The antibody Fv studied here covers a patch of strands and loops on a biotin attachment protein from Burkholderiales, centered on a Met-Lys-Met stretch with charged and hydrophobic side chains nearby.

Target sequence: MKSICAIVSGRVIQCLRLEGDQVQPGDEVLKIESMKMEIPVETEISGCIAKWLVKEGDDVQEGQVVAELS

Starting design: VH: QVQLQQSGPDVVRPGVSVKISCKGSGYDFTRSAIHWVKQSHAKSLEWIGVIDVFLNLTKYNQKFKGKAAITVDKSSSTAYLELARLTSEDSAIYYCASIDSQFDSEYWGQGTSVTVSS VL: DIVLTQSPATLSVTPGDSVSLSCRASQTVYDLLHWYQQKSHESPRLLIKYATTLQSGIPSRFSGSGSGTDFTLSINSVETEDFGMYFCQQFGSSPFTFGAGTKLELK

The two are predicted to dock like this:
Amino acid sequence: MKSICAIVSGRVIQCLRLEGDQVQPGDEVLKIESMKMEIPVETEISGCIAKWLVKEGDDVQEGQVVAELS
Amino acid sequence: QVQLQQSGPDVVRPGVSVKISCKGSGYDFTRSAIHWVKQSHAKSLEWIGVIDVFLNLTKYNQKFKGKAAITVDKSSSTAYLELARLTSEDSAIYYCASIDSQFDSEYWGQGTSVTVSS
Amino acid sequence: DIVLTQSPATLSVTPGDSVSLSCRASQTVYDLLHWYQQKSHESPRLLIKYATTLQSGIPSRFSGSGSGTDFTLSINSVETEDFGMYFCQQFGSSPFTFGAGTKLELK
């Protein structure tokens, strides 16, 4: 199972990709507001975004799975 | 318990640089972000920028690019603000403010006065 | 840059009065706005985070409301320790600007 995890605790402010999008390592997929700054989440692996497990406005915890890749 | 201790006041001549320190204690400095704020005359507050200590990620107010450099030394739990080529417009109190990623708590240093005298 | 307009610039009150302080943003900042208190010769202190959430350790007489562009800090029954400056700061868009402040002072 390939997945993308939040790198900090915070609030999702923007999902930058849609389900079905192909991503490569280094692509920004999510922005999290934390500690009064925007922190980009990058994928470390290639794949297709199969499912978003979070949406804009959701609170997330560090290490939480936010997307599944196929 | 949490404390941000800033370096003492500086009185400097125009054209030189100054480096302000902000030492954090009583929390996990490495999982924090450090914001820097300038307070000049008339009580006005200006955000200078921020560093995420863990990710080593910085963001600056465009107004302060080329003027300010924000760095951190993780081993000493100290953040730094360096101000270059000082003019009288740089005379102000400079604050560090730390936000802890685990507890959503915000702490402020006592401020560092910088006076640029001709 | 997002401009935060705080009004009024000064509030003169007697202890026990209830007051409201306004912060208006030039464009939406959602709820990404904090309120701070700064007493004379002190550092700012966080009062309200994310427009409405009371910071731990802050007296319950303080409250925040609003979202988008219009924000209000309310103080029910002002106490003498409440006099000082009040600032809003937005962090919805860089640079993270502050308002010019409202001074709360003894009438």
């Amino acid at each position: 199972m390939k997945s993308i995890c939040a790198i900090v605790s915070g609030r999702v402010i923007q999902c930058l990709r849609l389900e079905g999008d192909q991503v490569q390592p280094g692509d920004e997929v999510l922005k999290i507001e934390s500690m009064k700054m925007e922190i980009p989440v990058e994928t470390e692996i290639s794949g297709c975004i199969a499912k978003w497990l979070v949406k804009e406005g959701d609170d997330v915890q560090e290490g939480q799975v936010v997307a599944e890749l196929s | 318990q949490v404390q941000l201790q800033q370096s003492g006041p500086d009185v400097v001549r125009p054209g030189v640089s100054v480096k302000i320190s902000c030492k954090g204690s009583g929390y996990d400095f490495t999982r924090s972000a450090i914001h820097w704020v300038k307070q000049s005359h008339a009580k006005s507050l200006e955000w200078i920028g921020v560093i995420d200590v863990f990710l080593n990620l910085t963001k600056y107010n465009q107004k302060f690019k080329g003027k300010a450099a924000i760095t951190v030394d993780k081993s000493s739990s100290t953040a730094y603000l360096e101000l270059a080529r000082l003019t009288s417009e740089d005379s102000a109190i400079y604050y560090c403010a730390s936000i802890d990623s685990q507890f959503d708590s915000e702490y402020w240093g006592q401020g560092t006065s910088v006076t640029v005298s001709s | 840059d997002i401009v935060l307009t705080q009004s009024p610039a000064t509030l003169s009150v007697t202890p026990g009065d209830s007051v409201s302080l306004s912060c208006r943003a030039s464009q939406t900042v959602y709820d990404l706005l904090h309120w701070y208190q700064q007493k004379s010769h002190e550092s700012p202190r966080l009062l309200i985070k994310y427009a409405t959430t009371l910071q731990s350790g802050i007296p319950s007489r303080f409250s925040g409301s609003g979202s988008g562009t219009d924000f209000t800090l309310s103080i029910n029954s002002v106490e003498t320790e409440d006099f000082g400056m009040y600032f809003c700061q937005q962090f919805g868009s860089s640079p993270f600007t502050f308002g010019a402040g409202t001074k709360l002072e003894l009438k």

All structures and effects on binding are computed predictions, not measurements. Numbering is sequential along each chain; antibody residues are marked VH or VL, and unmarked residues belong to the target.

In the starting design, VH Glu106 forms a salt bridge with Lys36, which also hydrogen-bonds to VL Tyr36 and VL Gln89. Met35 and Met37 lie mainly against VH, while Glu33 and Arg11 face VL.

The first variant, VH Ser32→Thr + VH Ala33→Trp + VH Glu106→Gln, is far less likely to bind, by the model. The original serine grazes Met35, the alanine packs against it, and the glutamate pairs with Lys36. The variant cannot be placed reliably, so crowding by tryptophan and loss of the charge are both only possible causes.

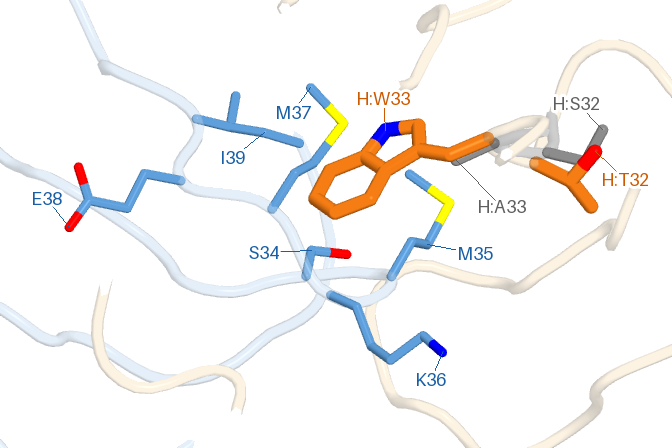
VH Ala33→Trp + VH Ser32→Thr overlaid on the earlier pose near Met35, Lys36 and Met37, with old side chains gray, new ones orange and target residues blue. Here and below, any dashes link polar atoms that lie close in one sampled model; only those that persist from model to model count as bonds in the text.

VH His35→Ser is predicted to weaken binding. Histidine hydrogen-bonds to the Met35 backbone and packs against Lys36, whereas serine, probably too short, makes no lasting contact. VL Tyr50 also loses Glu33, and a new salt bridge from VH Lys59 to Glu38 does not compensate.

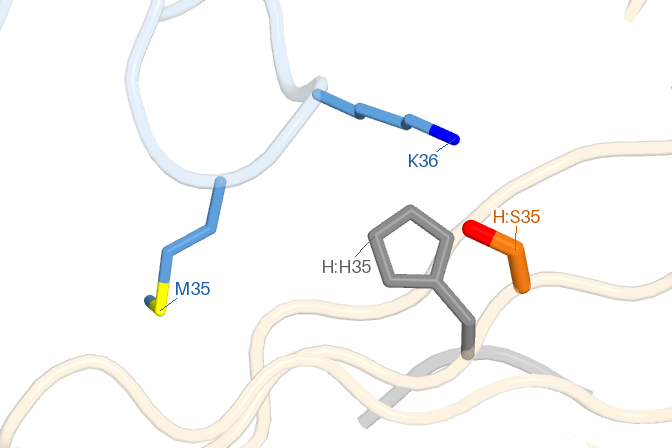
VH His35→Ser beside Met35 and Lys36.

VH Asp104→Gln + VL Phe96→Leu is predicted to bind more tightly. The aspartate had no stable contact, but the longer, neutral glutamine packs on Met35 and hydrogen-bonds to its backbone and to Ser34. Leucine gives up phenylalanine's packing on Met37 and only brushes Lys36. Both mutations are carried forward.

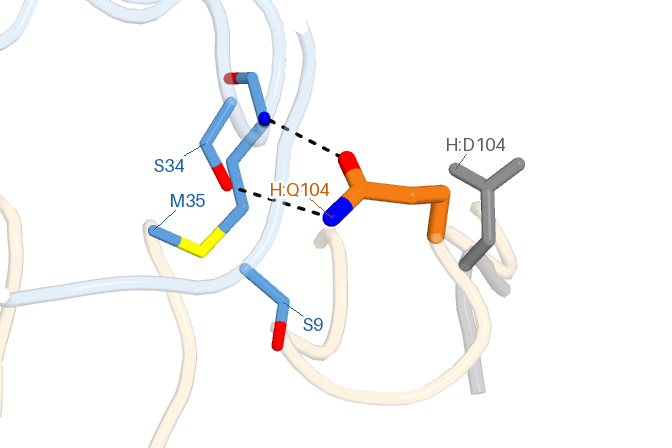
VH Asp104→Gln with Ser9, Ser34 and Met35.

Against this new best design so far, VH Asp52→Asn + VL Tyr50→Leu is predicted to be neutral. Asparagine packs on Met37 as aspartate did. Leucine loses tyrosine's hydrogen bond and packing with Glu33, which suggests that these are dispensable here. Neither mutation is kept.

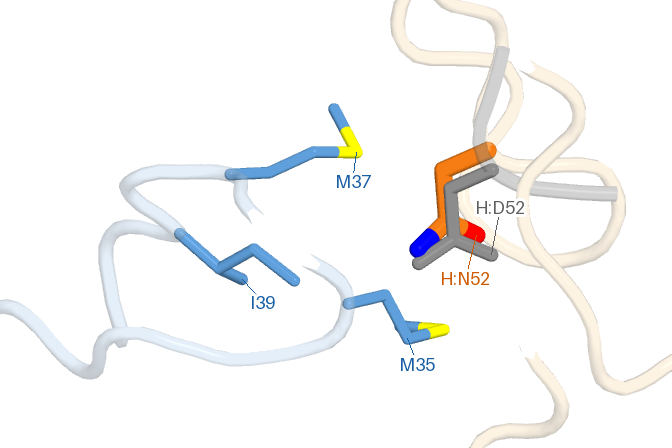
VH Asp52→Asn near Met35, Met37 and Ile39.

VH Leu57→Ile leaves predicted binding about the same. The differently branched isomer only skims Met37, where leucine packed, while VH Gln104 adds packing on Ser34. Leucine stays.

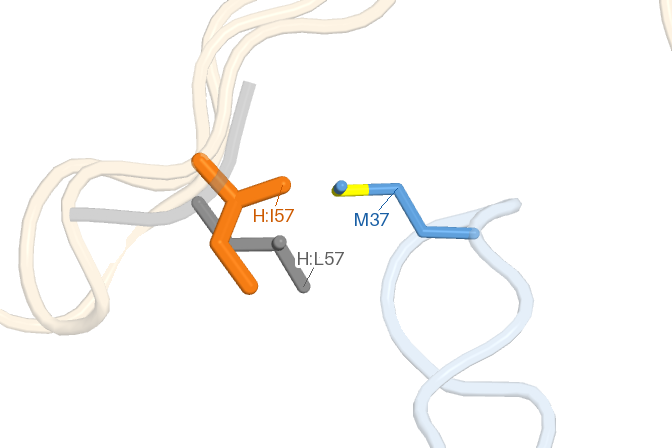
VH Leu57→Ile next to Met37.

VH Ile99→Thr + VH Ser101→Gly is predicted to be deleterious. Threonine keeps isoleucine's contact with Met35 but not with Lys36, and glycine loses serine's packing on Met35. VH Gln104 also lets go of Ser34 and Met35, so the smaller residues may leave CDR-H3 less well supported.

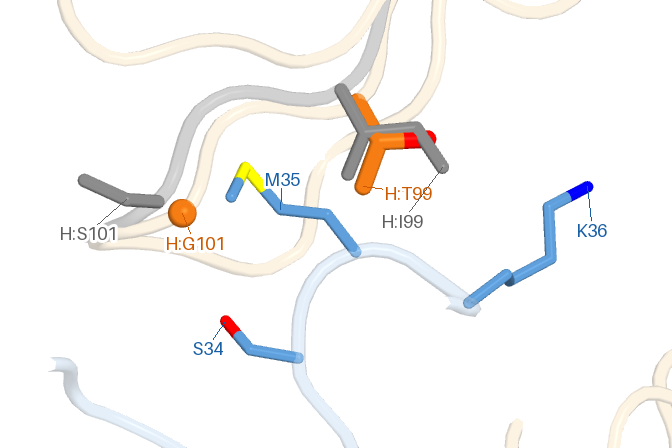
VH Ile99→Thr + VH Ser101→Gly facing Ser34, Met35 and Lys36.

With VH Lys59→Tyr + VH Glu106→Gln, the Fv is much less likely to bind, by the model, and no dependable pose emerges. The lysine only grazed Met37, whereas the glutamate balanced the charge of Lys36. VH Glu106→Gln also appeared in the first variant, making it the likelier cause, although it is not tested alone.

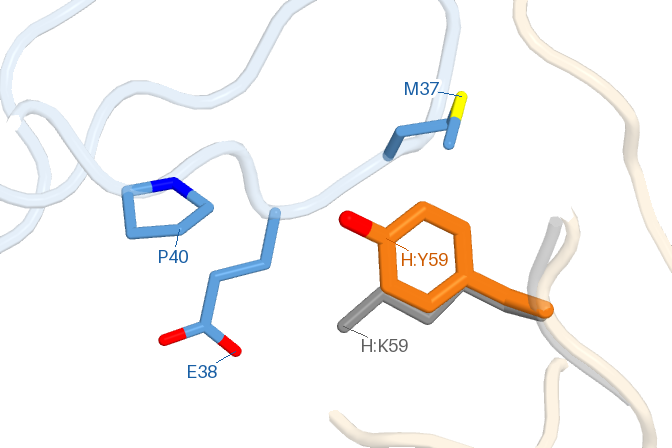
VH Lys59→Tyr superimposed on the earlier pose near Met37, Glu38 and Pro40.

VL Phe91→Trp is predicted to be neutral. Both rings pack on Glu33 and Lys36, and tryptophan adds a hydrogen bond to Glu33. That bond may do little more than replace one to water, and phenylalanine is retained.

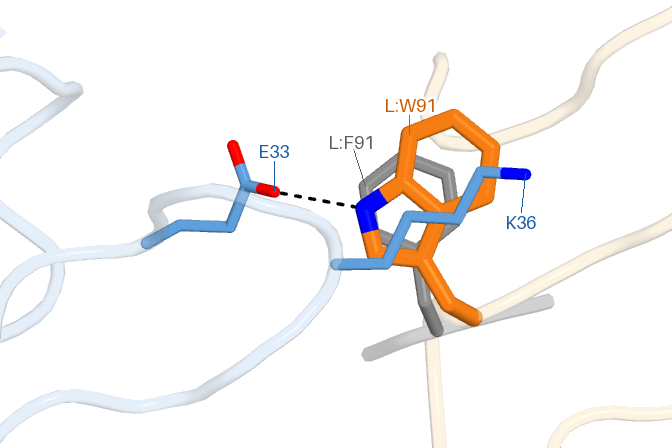
VL Phe91→Trp against Glu33 and Lys36.

VH Leu55→Tyr + VH Lys59→Met + VL Gln89→Asp is predicted to bind more weakly. Tyrosine loses leucine's packing on Ile39, methionine drops lysine's light touch on Met37, and VH Leu57 leaves Met37 too. Aspartate turns glutamine's hydrogen bond to Lys36 into a salt bridge. Either the lost packing outweighs this, or another acid near VH Glu106 is itself costly.

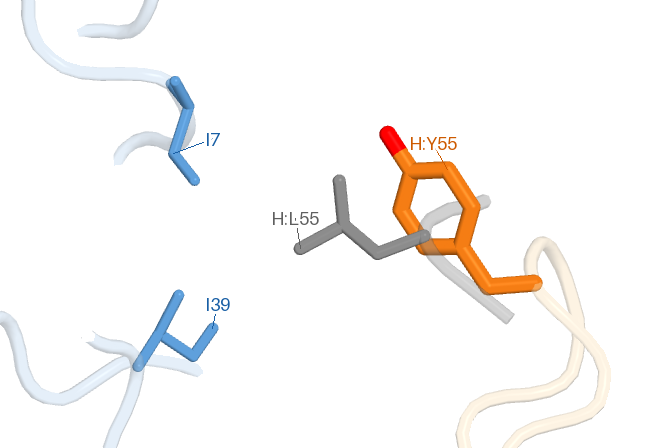
VH Leu55→Tyr near Ile7 and Ile39.

VH His35→Gln + VL Phe91→Glu is predicted to weaken binding greatly. Glutamine loses histidine's bond to the Met35 backbone and scarcely reaches Lys36. Glutamate keeps phenylalanine's packing partners and bonds to the Lys36 backbone, but sits close to Glu33, where the like charges probably repel. VH Gln104 loses its hold as well.

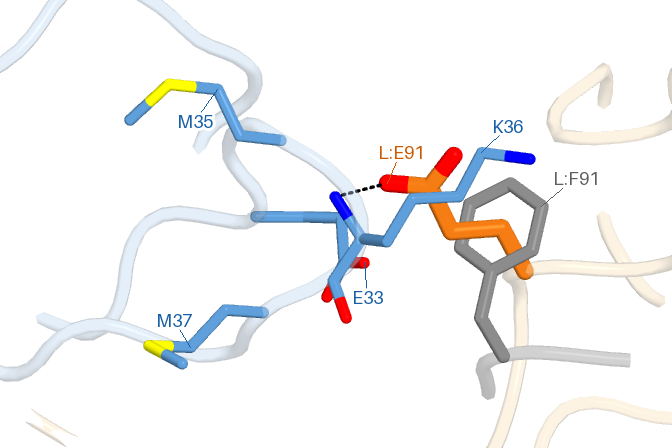
VL Phe91→Glu among Glu33, Met35, Lys36 and Met37.

VH Ile99→Met + VL Leu96→Met is predicted to be deleterious. The VH methionine packs on Met35 and Lys36 as isoleucine did, and the VL methionine meets Lys36 more fully than leucine. The cost may be indirect: VH Gln104 again detaches, as it did when threonine replaced VH Ile99.

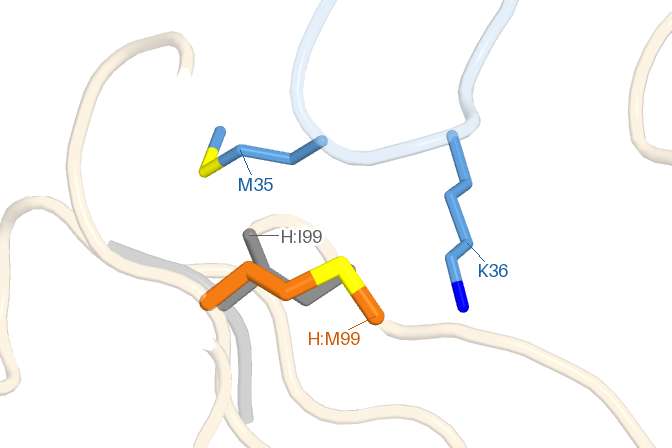
VH Ile99→Met alongside Met35 and Lys36.

VL Tyr50→Ser + VL Phe91→His + VL Leu96→Val is less likely to bind, by the model. Serine abandons tyrosine's contacts with Glu33, histidine keeps phenylalanine's with Glu33 and Lys36, and valine, like leucine, only brushes Lys36. VH Gln104 loses its bond to Ser34. Since VL Tyr50 was replaceable earlier, the cause may be the combined loss of hydrophobic bulk.

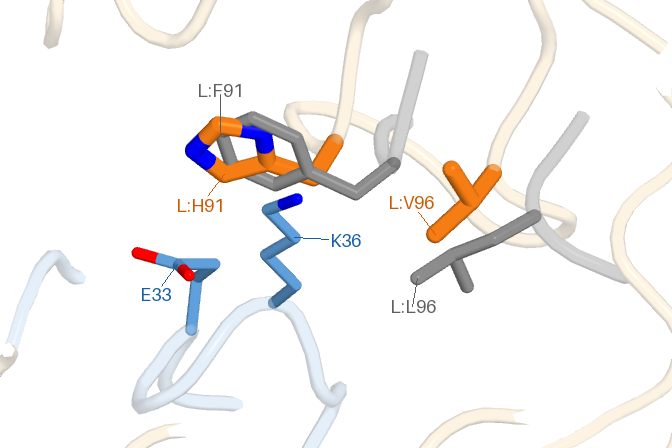
VL Phe91→His + VL Leu96→Val near Glu33 and Lys36.

VH Val50→Thr + VH Asp52→Glu makes no appreciable difference to predicted binding and is set aside. Threonine, shaped like valine, preserves the packing on Met37. Glutamate reaches Met35 as well as Met37, but still holds a charge against nonpolar side chains.

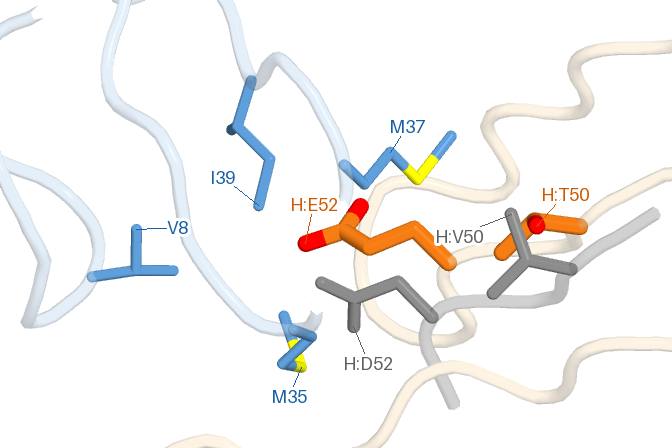
VH Asp52→Glu + VH Val50→Thr with Val8, Met35, Met37 and Ile39.

VH Asp52→Val is predicted to strengthen binding. Where aspartate met only Met37, valine packs on both methionines, and nearby VH Phe54 gains contact with Val8 and Met35. Variants carrying asparagine or glutamate here showed no gain, so hydrophobicity probably matters more than reach or charge removal alone. This becomes the best design so far.

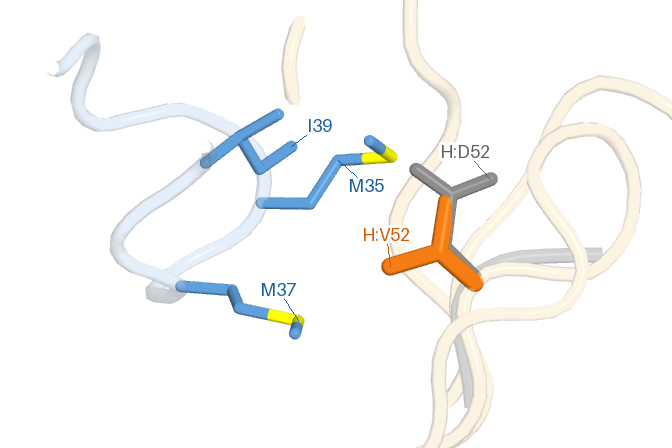
VH Asp52→Val beside Met35, Met37 and Ile39.

VH Glu106→Pro + VL Asp31→Ser is predicted to bind far more weakly. The mutations remove the salt bridges to Lys36 and Arg11, respectively, and proline may also distort CDR-H3. Every variant lacking VH Glu106 has now fared very poorly, which points to its charge as important.

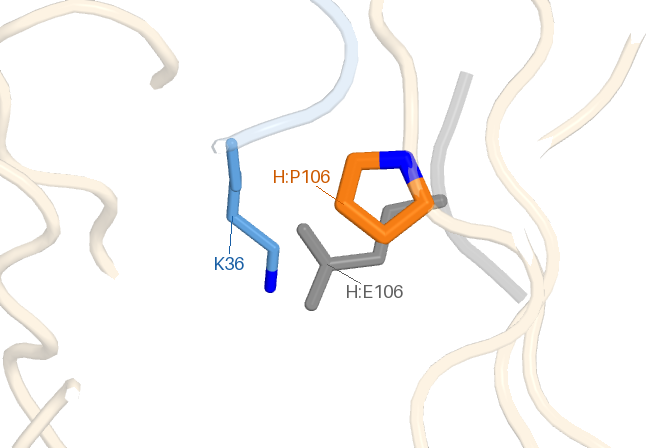
VH Glu106→Pro next to Lys36.

The reversion VL Leu96→Phe is predicted to be neutral, and leucine stays. Either side chain makes only glancing contact with Lys36. This suggests that the earlier gain from VH Asp104→Gln + VL Phe96→Leu came mainly from the glutamine.

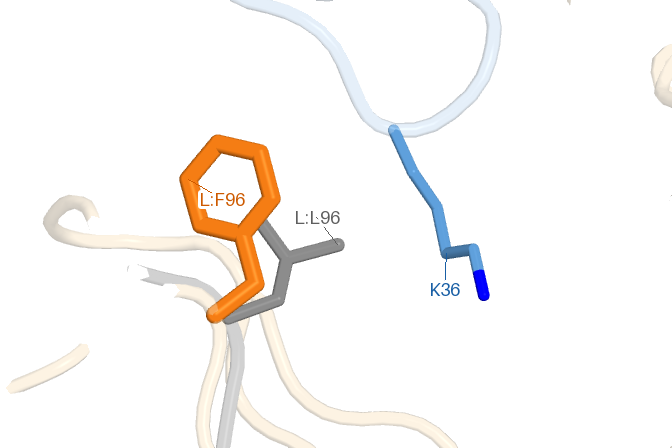
VL Leu96→Phe near Lys36.

VH Leu55→Met + VH Gln104→Leu + VL Asp31→Gln is predicted to be beneficial. Methionine keeps leucine's packing on Ile7 and Ile39 and extends it to Pro40. The new leucine trades glutamine's contacts with Ser34 and Met35 for packing on Ser9, and the VL glutamine holds Arg11 by a hydrogen bond instead of a salt bridge. Meanwhile, VH Arg31 bonds to the Ile7 backbone, and VH Ser101 packs on Val8 and pairs with Ser9, backbone to backbone. A closer fit along this loop may explain the gain, though no single mutation can be credited. All three are carried forward.

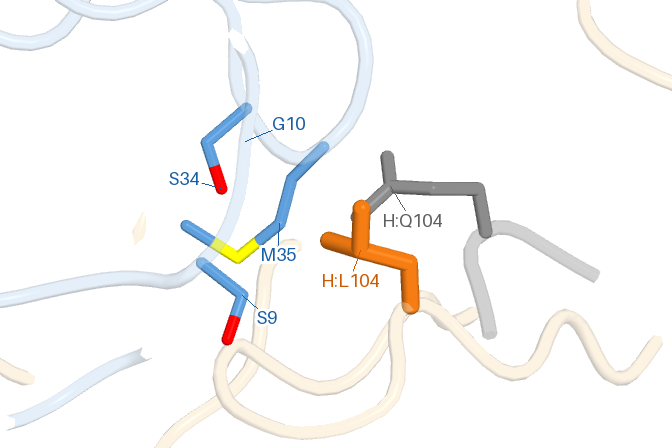
VH Gln104→Leu with Ser9, Gly10, Ser34 and Met35.

VH Lys59→Gly leaves predicted binding essentially unchanged and is not adopted. The lysine's packing on Met37 disappears, but appears to contribute little, perhaps because other CDR-H2 residues already cover that methionine.

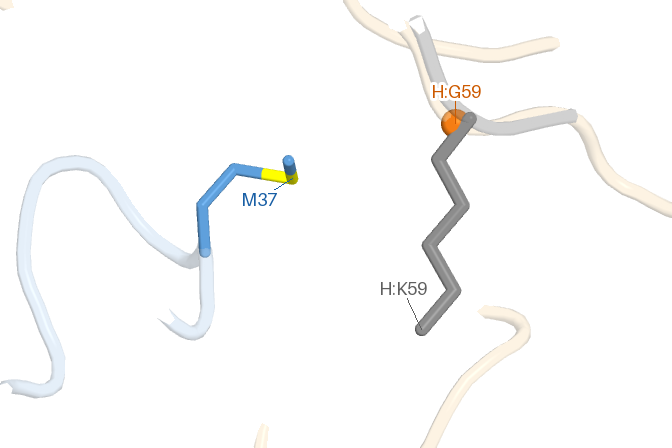
VH Lys59→Gly near Met37.

The best design overall carries VH Asp52→Val + VH Leu55→Met + VH Asp104→Leu + VL Asp31→Gln + VL Phe96→Leu. Its interface is modeled with confidence, and it is predicted to bind far more tightly than the starting design.

Final design: VH: QVQLQQSGPDVVRPGVSVKISCKGSGYDFTRSAIHWVKQSHAKSLEWIGVIVVFMNLTKYNQKFKGKAAITVDKSSSTAYLELARLTSEDSAIYYCASIDSQFLSEYWGQGTSVTVSS VL: DIVLTQSPATLSVTPGDSVSLSCRASQTVYQLLHWYQQKSHESPRLLIKYATTLQSGIPSRFSGSGSGTDFTLSINSVETEDFGMYFCQQFGSSPLTFGAGTKLELK

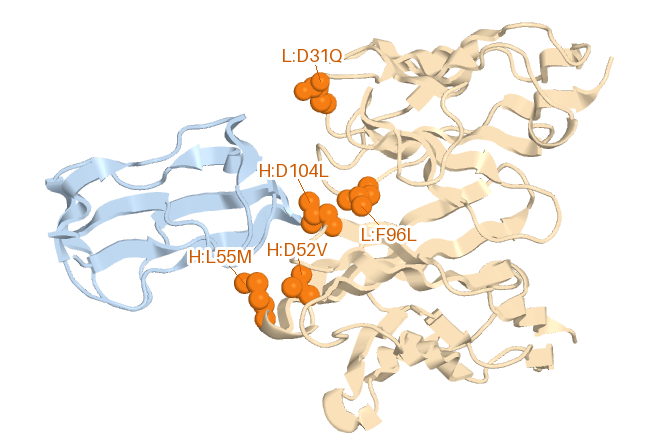
The final complex, with the target pale blue, the Fv pale orange and side chains that differ from the start as orange spheres.

Against this target, the predictions favor enclosing Lys36 with an acid at VH 106, hydrogen bonds from VL Tyr36 and VL Gln89, and an aromatic ring at VL 91. They favor histidine at VH 35 to bond to the Met35 backbone, isoleucine at VH 99 against Met35 and Lys36, and a small hydrophobic residue at VH 52 against Met37. The best design also lays methionine at VH 55 over Ile7, Ile39 and Pro40, and has uncharged residues at VH 104 and VL 31, facing Ser9 and Arg11. VH 57, VH 59 and VL 96 show some tolerance. The predictions argue against removing the charge at VH 106 or replacing VH His35 and, from combined mutations only, against an acid beside Glu33, a bulky residue at VH 33 or smaller side chains in CDR-H3 next to Met35.